# Edits to a minibinder against an Rv3235 family protein

A tryptophan in a loop near the N-terminus marked the site on the target, an Rv3235 family protein from an unclassified Demequina. The binder was a 71-residue miniprotein with three helices. Every structure here was predicted, and every effect was computed from the modelled interface rather than measured.

Target sequence: MSAQPLVSTSAAHPWVRPKTQLGNPSPLACTLAKVTAEAVVGGDSLQSIYRWVSPETRQRLEKQRSLARRAGRTPVIAHVQRIRVERVSEDAAEAAVIVNIAGRSRAVAIRLETVHGRWLATHIDVL

Starting design: QYVDEGFDFPKWQKYKIKVAINWKAYKKAFKKYGKDHPKTLKAYAKFDKKMKEAVAQGFEAADIYQQVIDQ

Predicted starting complex, target first:
């Protein structure tokens, strides 16, 4: 039935967090860093991360990706090497993720803020 | 204020992908056969098994759920 939840919330369920409980920002920050680092050099679409990125940040990253693709850049794979995360408040975290892409180490700076009980990236800068 | 270092993202991504493949199979079975059909139940059990394997590696099921099972 389309009205039924796809995942049970019973005692046998996966570890679905309550809506008011935030998760560890590290897995999301790493995913964001990898996808955005690849995108800004002309790689795959940012669509897989849109729901975790503010509209303003999405637009800026899409512009960077579009410019790189018009410049004829070849897609390359980013490899996450390290992450450092600081919870700067109950509602905000700042992450620095080191990725290796095209033979160079680059830092991805990410600010995460809580919106409706979920992390949202309000700033992503590939350095 | 925490510093989180040493998170094994390549391993996390490997397990996340395994869960995602089986979630897609479950969603397809759910849509085609409905919630209570044996094929749907079998597909869910396989997805659940992959999630449990990820947890056994020390990953949080909720973090994988977030990235695989869109709200």
């Amino acid at each position: 039935m389309s009205a039924q939840p796809l995942v049970s919330t019973s005692a046998a369920h996966p570890w679905v967090r309550p809506k008011t409980q935030l998760g560890n920002p590290s897995p999301l920050a790493c995913t964001l860093a990898k996808v955005t680092a690849e995108a800004v050099v002309g790689g795959d679409s940012l669509q897989s991360i849109y729901r975790w990125v503010s509209p303003e940040t999405r637009q800026r990253l899409e512009k960077q990706r579009s410019l790189a693709r018009r410049a004829g850049r070849t897609p390359v794979i980013a490899h996450v090497q390290r992450i450092r995360v600081e919870r700067v408040s109950e509602d905000a975290a700042e992450a620095a993720v080191i990725v290796n892409i095209a033979g160079r180490s680059r830092a991805v700076a990410i600010r995460l803020e809580t919106v409706h009980g979920r992390w949202l990236a309000t700033h992503i800068d590939v350095l | 204020q925490y510093v989180d270092e040493g998170f094994d993202f390549p391993k996390w991504q490997k397990y996340k992908i395994k869960v995602a493949i089986n979630w897609k199979a479950y969603k397809k079975a759910f849509k085609k056969y409905g919630k209570d059909h044996p094929k749907t139940l079998k597909a869910y059990a396989k997805f659940d098994k992959k999630m449990k394997e990820a947890v056994a590696q020390g990953f949080e099921a909720a973090d994988i759920y977030q990235q695989v099972i869109d709200q």

Initially, that tryptophan, target W15, lay against binder V55 and A61, while binder F7, F9 and W12 covered the target helix bearing P27, C30 and T31. Each round edited the baseline, the best design so far, and was compared with it.

## Helix 3 and the flanking contacts

In round 1, Y44M/D63R was predicted to destabilize the complex severely. Binder Y44 had grazed target P14, and binder D63 had rested on target P27. The variant could not be placed reliably, so neither edit could be singled out.

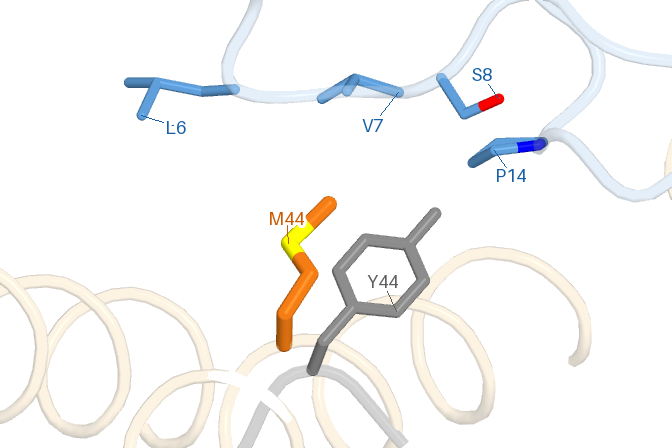
Y44M, overlaid on the baseline pose, is shown with the old side chain gray, the new one orange, and target L6, V7 and P14 blue. Here and below, any dashes link polar atoms that lie close in one sampled model; the text follows the consensus of the predictions, so the two can differ.

With Q66K in round 2, predicted binding was reduced. The glutamine in helix 3 had only brushed target L28 and W52, whereas the lysine hydrogen-bonded to the backbone of target Q21. The binder shifted and its Q67 lost a hydrogen bond to the target P27 backbone, which may have outweighed the gain.

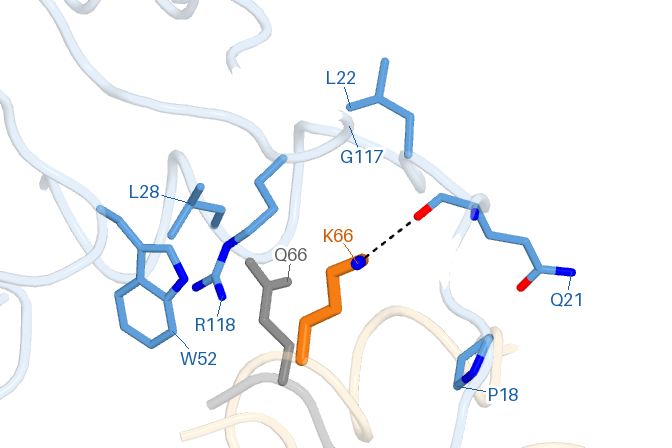
Q66K is shown among target Q21, L28 and W52.

Q1M, in round 3, left predicted binding essentially unchanged. The terminal glutamine had packed against target E86, while methionine only skimmed E86 and R87, and binder E5 picked up target R84. The edit was not kept.

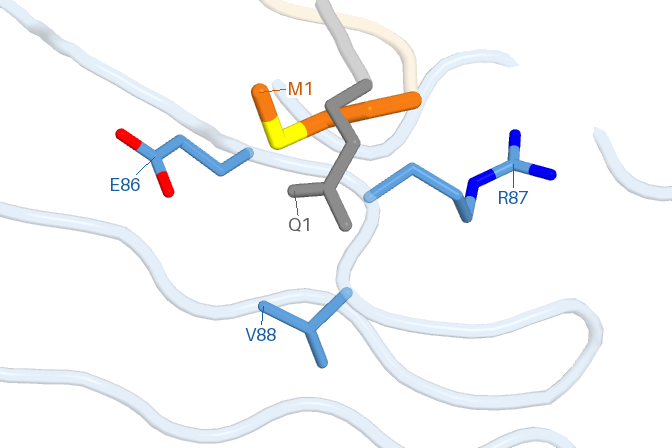
Q1M is shown beside target E86, R87 and V88.

In round 4, A61V/D70L underperformed in silico. Valine kept alanine's contact with target W15. Leucine, just beyond helix 3, exchanged a salt bridge with target R51 for a hydrogen bond from its own backbone and packing against target R118. Losing the charge pair was a plausible cost, although it was not tested alone.

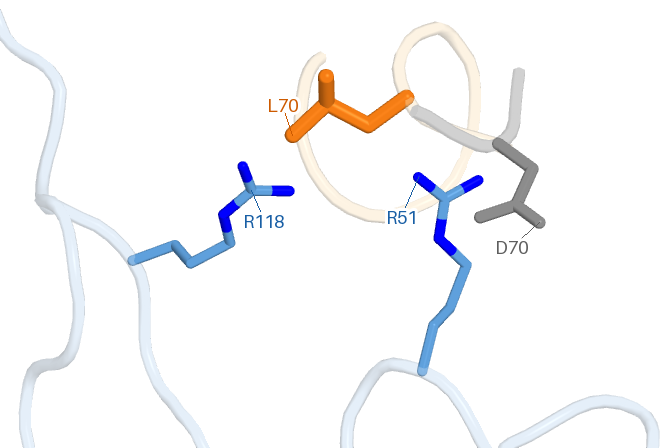
D70L is shown with target R51 and R118.

## Around the target helix at P27

Round 5 introduced F7W/A62E, which was predicted to diminish binding sharply. Binder F7 had covered target S26, P27 and C30, and binder A62 had lain against target R17. No dependable pose emerged. Either larger side chain might have crowded its site.

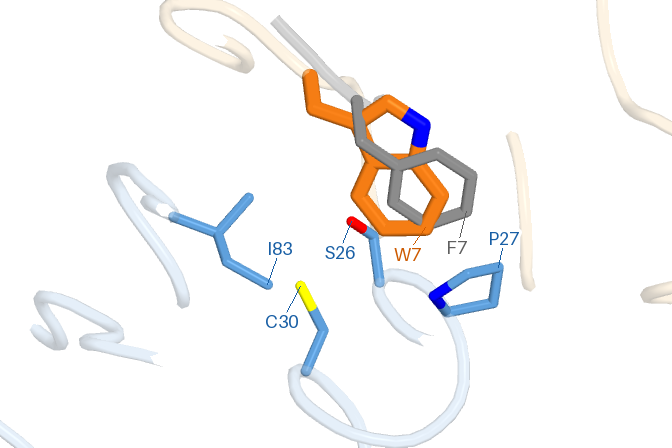
F7W is shown with target S26, P27, C30 and I83.

D63Y, in round 6, was predicted to bind far worse. The aspartate in helix 3 had sat against target P27, and with tyrosine the binder had no well-defined placement. Together with round 1, this suggested that the position needed a small or acidic side chain.

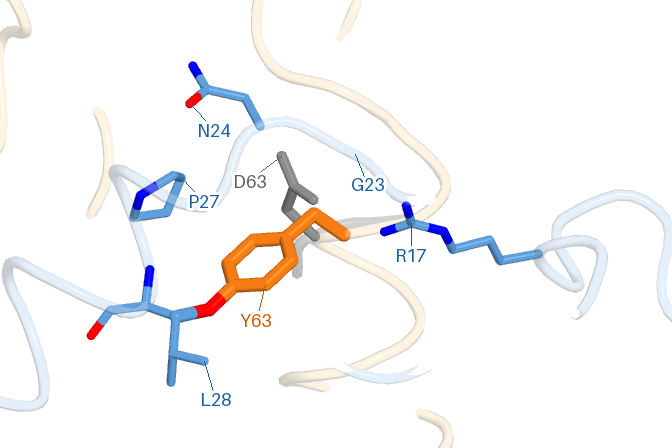
D63Y is shown among target R17, N24 and P27.

In round 7, Y2N/F9W greatly reduced predicted binding. Binder Y2 had hardly reached target V85 and E86, but binder F9 had nestled among target C30, T31, K34 and V80. An indole may have been too large there, though the paired edit and uncertain pose left this unresolved.

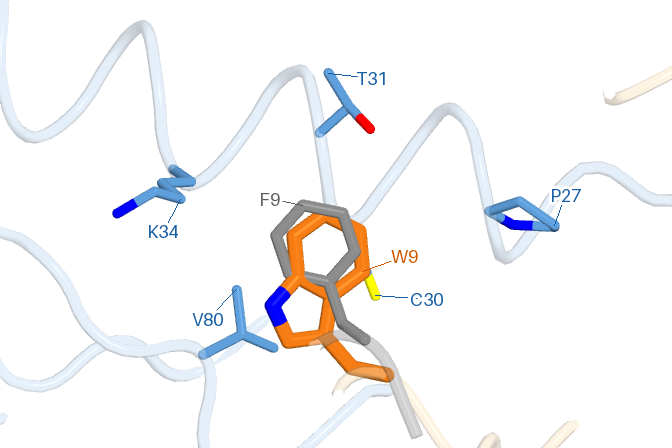
F9W is shown with target C30, T31, K34 and V80.

K16L, in round 8, was predicted to destabilize the complex. The lysine in helix 1 had lightly touched target T31, and leucine made no lasting target contact. So marginal a contact did little to explain the result.

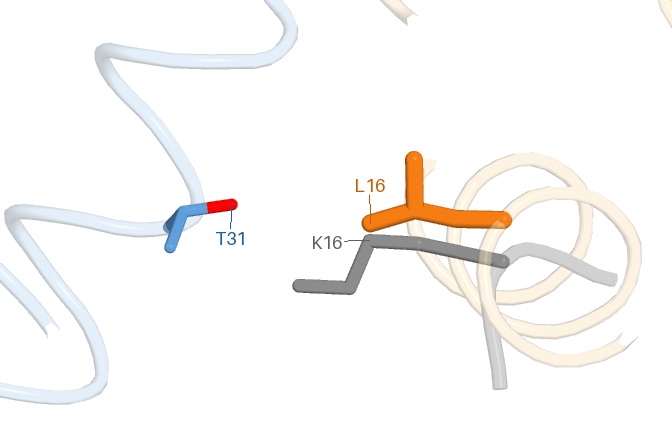
K16L is shown near target T31.

## The connecting loop and adjoining helices

In round 9, F59Y outperformed the starting design in silico and became the baseline. Neither ring, in the loop before helix 3, steadily contacted the target. Elsewhere, binder E60 met target G23, while target W52 gained packing from binder Q71 and a hydrogen bond from the binder Q66 backbone. The added hydroxyl presumably acted indirectly.

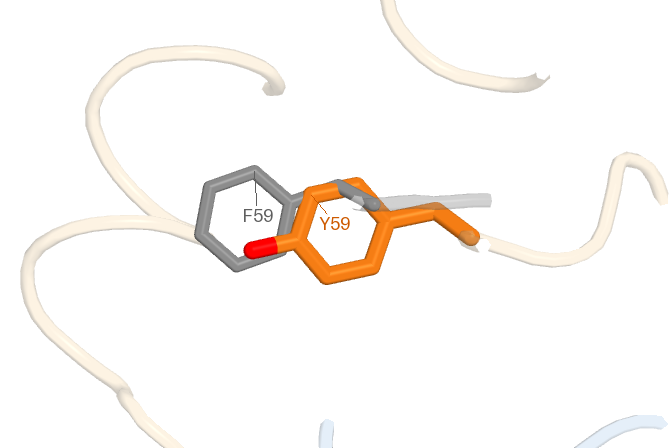
F59Y is shown with no target residue near enough to draw.

F47L/Q67M, in round 10, was predicted to boost binding, and both edits joined F59Y in the baseline. Leucine in helix 2 retained phenylalanine's contact with target W15. Glutamine had hydrogen-bonded to target T31 and the P27 backbone and touched L28 and W52. Methionine packed against target L28 and T31, and its backbone bonded to target R51.

The pose shifted: backbone pairing with target V85 passed from binder V3 to D4, binder F30 reached target L6, and binder E60 left target G23 and N24. A flexible nonpolar chain may have suited the surface at target L28, but neither edit was isolated.

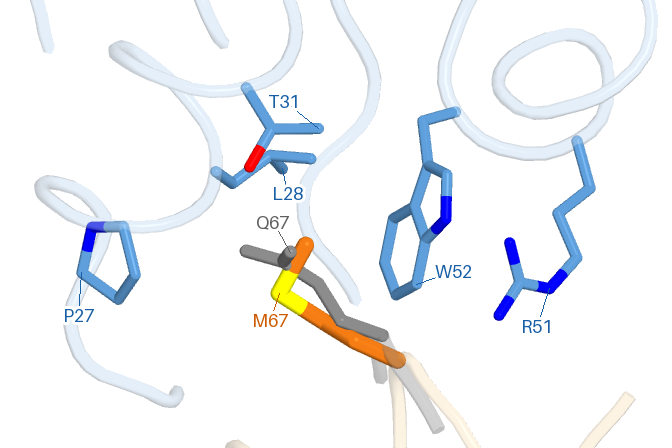
Q67M is shown among target P27, L28, T31, R51 and W52.

W12F, in round 11, was predicted to bind worse. Both rings in helix 1 lay against target P27, which binder M67 now also touched. Proline stacks well on aromatic faces, and the broader indole probably covered it better.

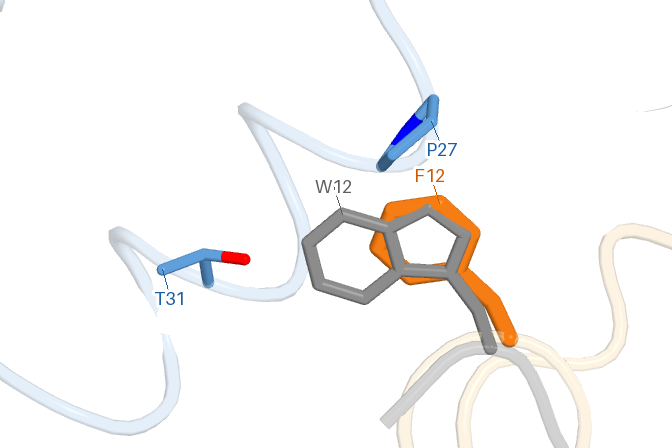
W12F is shown beside target P27 and T31.

## The target's tryptophans and strand

In round 12, D48F/V68D underperformed by a wide margin in silico. Binder D48 had packed against target W15, while binder V68 had no persistent target contact. The variant gave no trustworthy pose. Crowding at the tryptophan and disruption of helix 3 by a new charge were both possible.

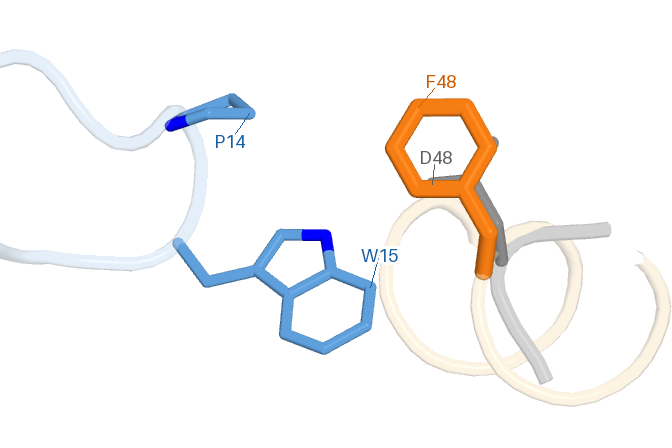
D48F, overlaid on the baseline pose, is shown with target P14 and W15.

Round 13 brought E60D/Q66F, and predicted binding was reduced. Aspartate preserved glutamate's salt bridge with target R17. Phenylalanine kept contact with target W52 and added L28 and R118, but the backbone hydrogen bond to target R51 disappeared, and binder V3 left target R84 and E86. The extra packing apparently did not compensate, though either edit could have been responsible.

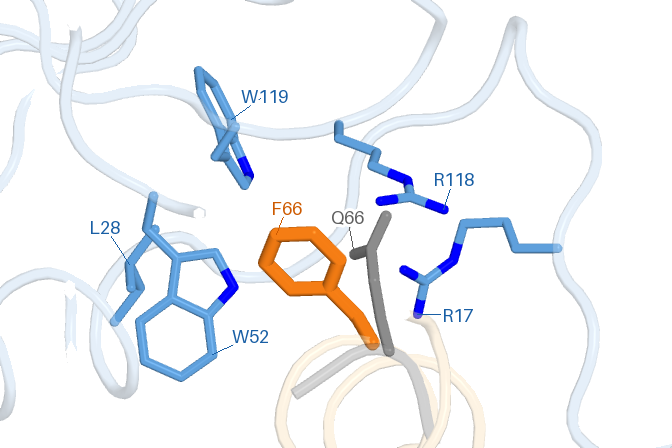
Q66F is shown among target L28, W52 and R118.

Q66I, in round 14, was predicted to destabilize the complex strongly. Isoleucine lost the bond to target R51 and scarcely reached W52. As the binder shifted, its Y2 lost backbone pairing with target R87, although its V3 paired with target V85. Like lysine and phenylalanine, isoleucine lacked glutamine's neutral amide, and its β-branching may also have strained the helix.

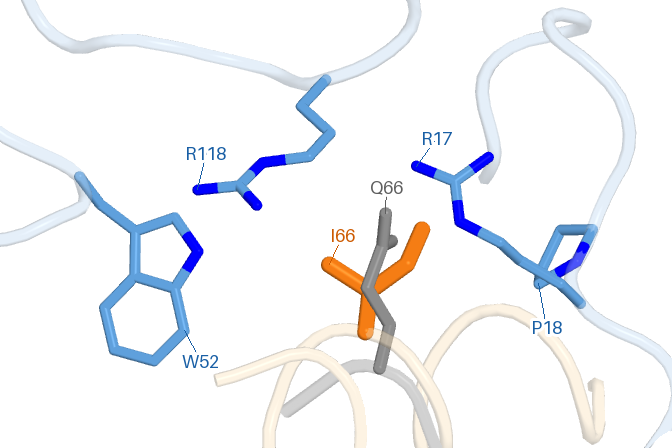
Q66I is shown with target R17, W52 and R118.

In round 15, D4I/Q71R was predicted to bind far worse. Isoleucine kept the backbone pairing with target V85 but lost aspartate's hydrogen bond to target S26. Glutamine had packed against target R51, whereas arginine bonded to it through the binder backbone and also reached the target S48 backbone. Despite further new hydrogen bonds, binder F30 lost its packing against target L6, as did binder D48 and A61 against target W15, which perhaps mattered more.

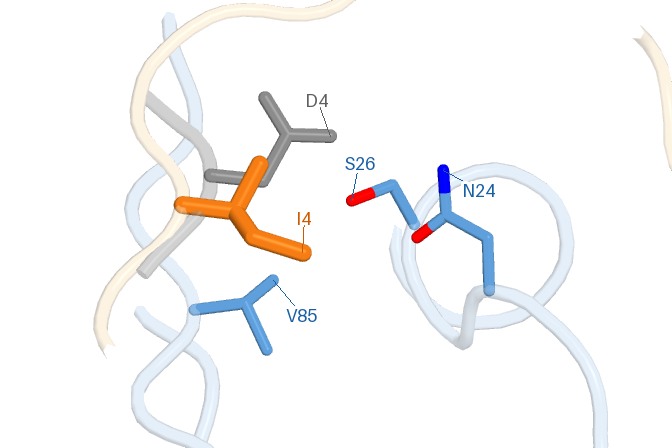
D4I is shown with target N24, S26 and V85.

With D48S/A62N in round 16, predicted binding fell steeply. Binder D48 and A62 had lain against target W15 and R17, respectively, and the variant had no reliable placement. Both positions had figured in earlier large losses, but never alone.

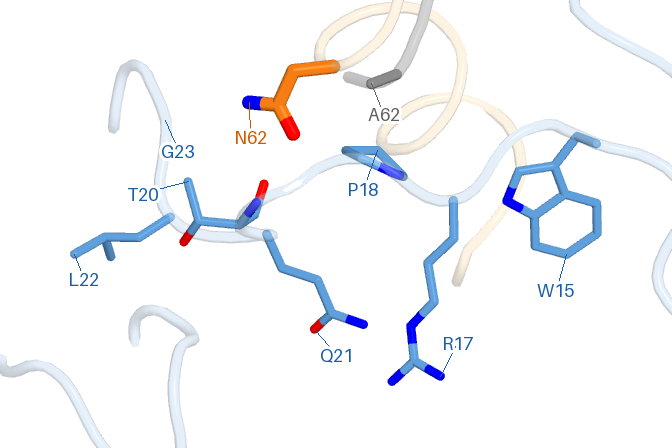
A62N is shown among target W15, R17 and P18.

## The whole interface

The best design came from round 10, carried F47L/F59Y/Q67M, and was predicted to bind far better than the start.

Final design: QYVDEGFDFPKWQKYKIKVAINWKAYKKAFKKYGKDHPKTLKAYAKLDKKMKEAVAQGYEAADIYQMVIDQ

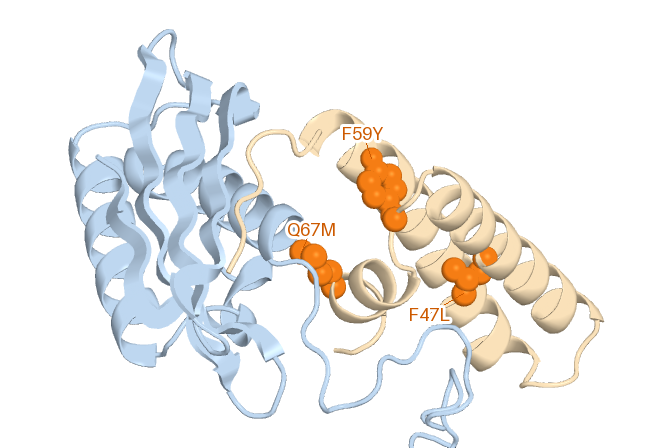
The final complex is shown with the target pale blue, the binder pale orange, and side chains that differ from the start as orange spheres.

The predictions favored a binder that surrounded target W15 with mostly nonpolar side chains, including L47, M51, A61, Y65 and I69, and covered target L6 with the rings of W23, Y26 and F30. Binder F7, F9, W12 and M67 covered the target helix at P27, with tryptophan preferred to phenylalanine at position 12. Binder Y2 and D4 paired with the target strand through their backbones, and acidic side chains met arginines: binder E5 at target R84, and binder E60 and D63 at target R17. Glutamine was preferred at binder position 66, beside target W52, and tyrosine at 59 despite its lack of steady contact.

The predictions argued against tyrosine at binder position 63, leucine at 16, and lysine or isoleucine at 66. On the weaker evidence of paired edits, they also discouraged enlarging binder F7, F9 or A62 and replacing the aspartates at 4, 48 and 70.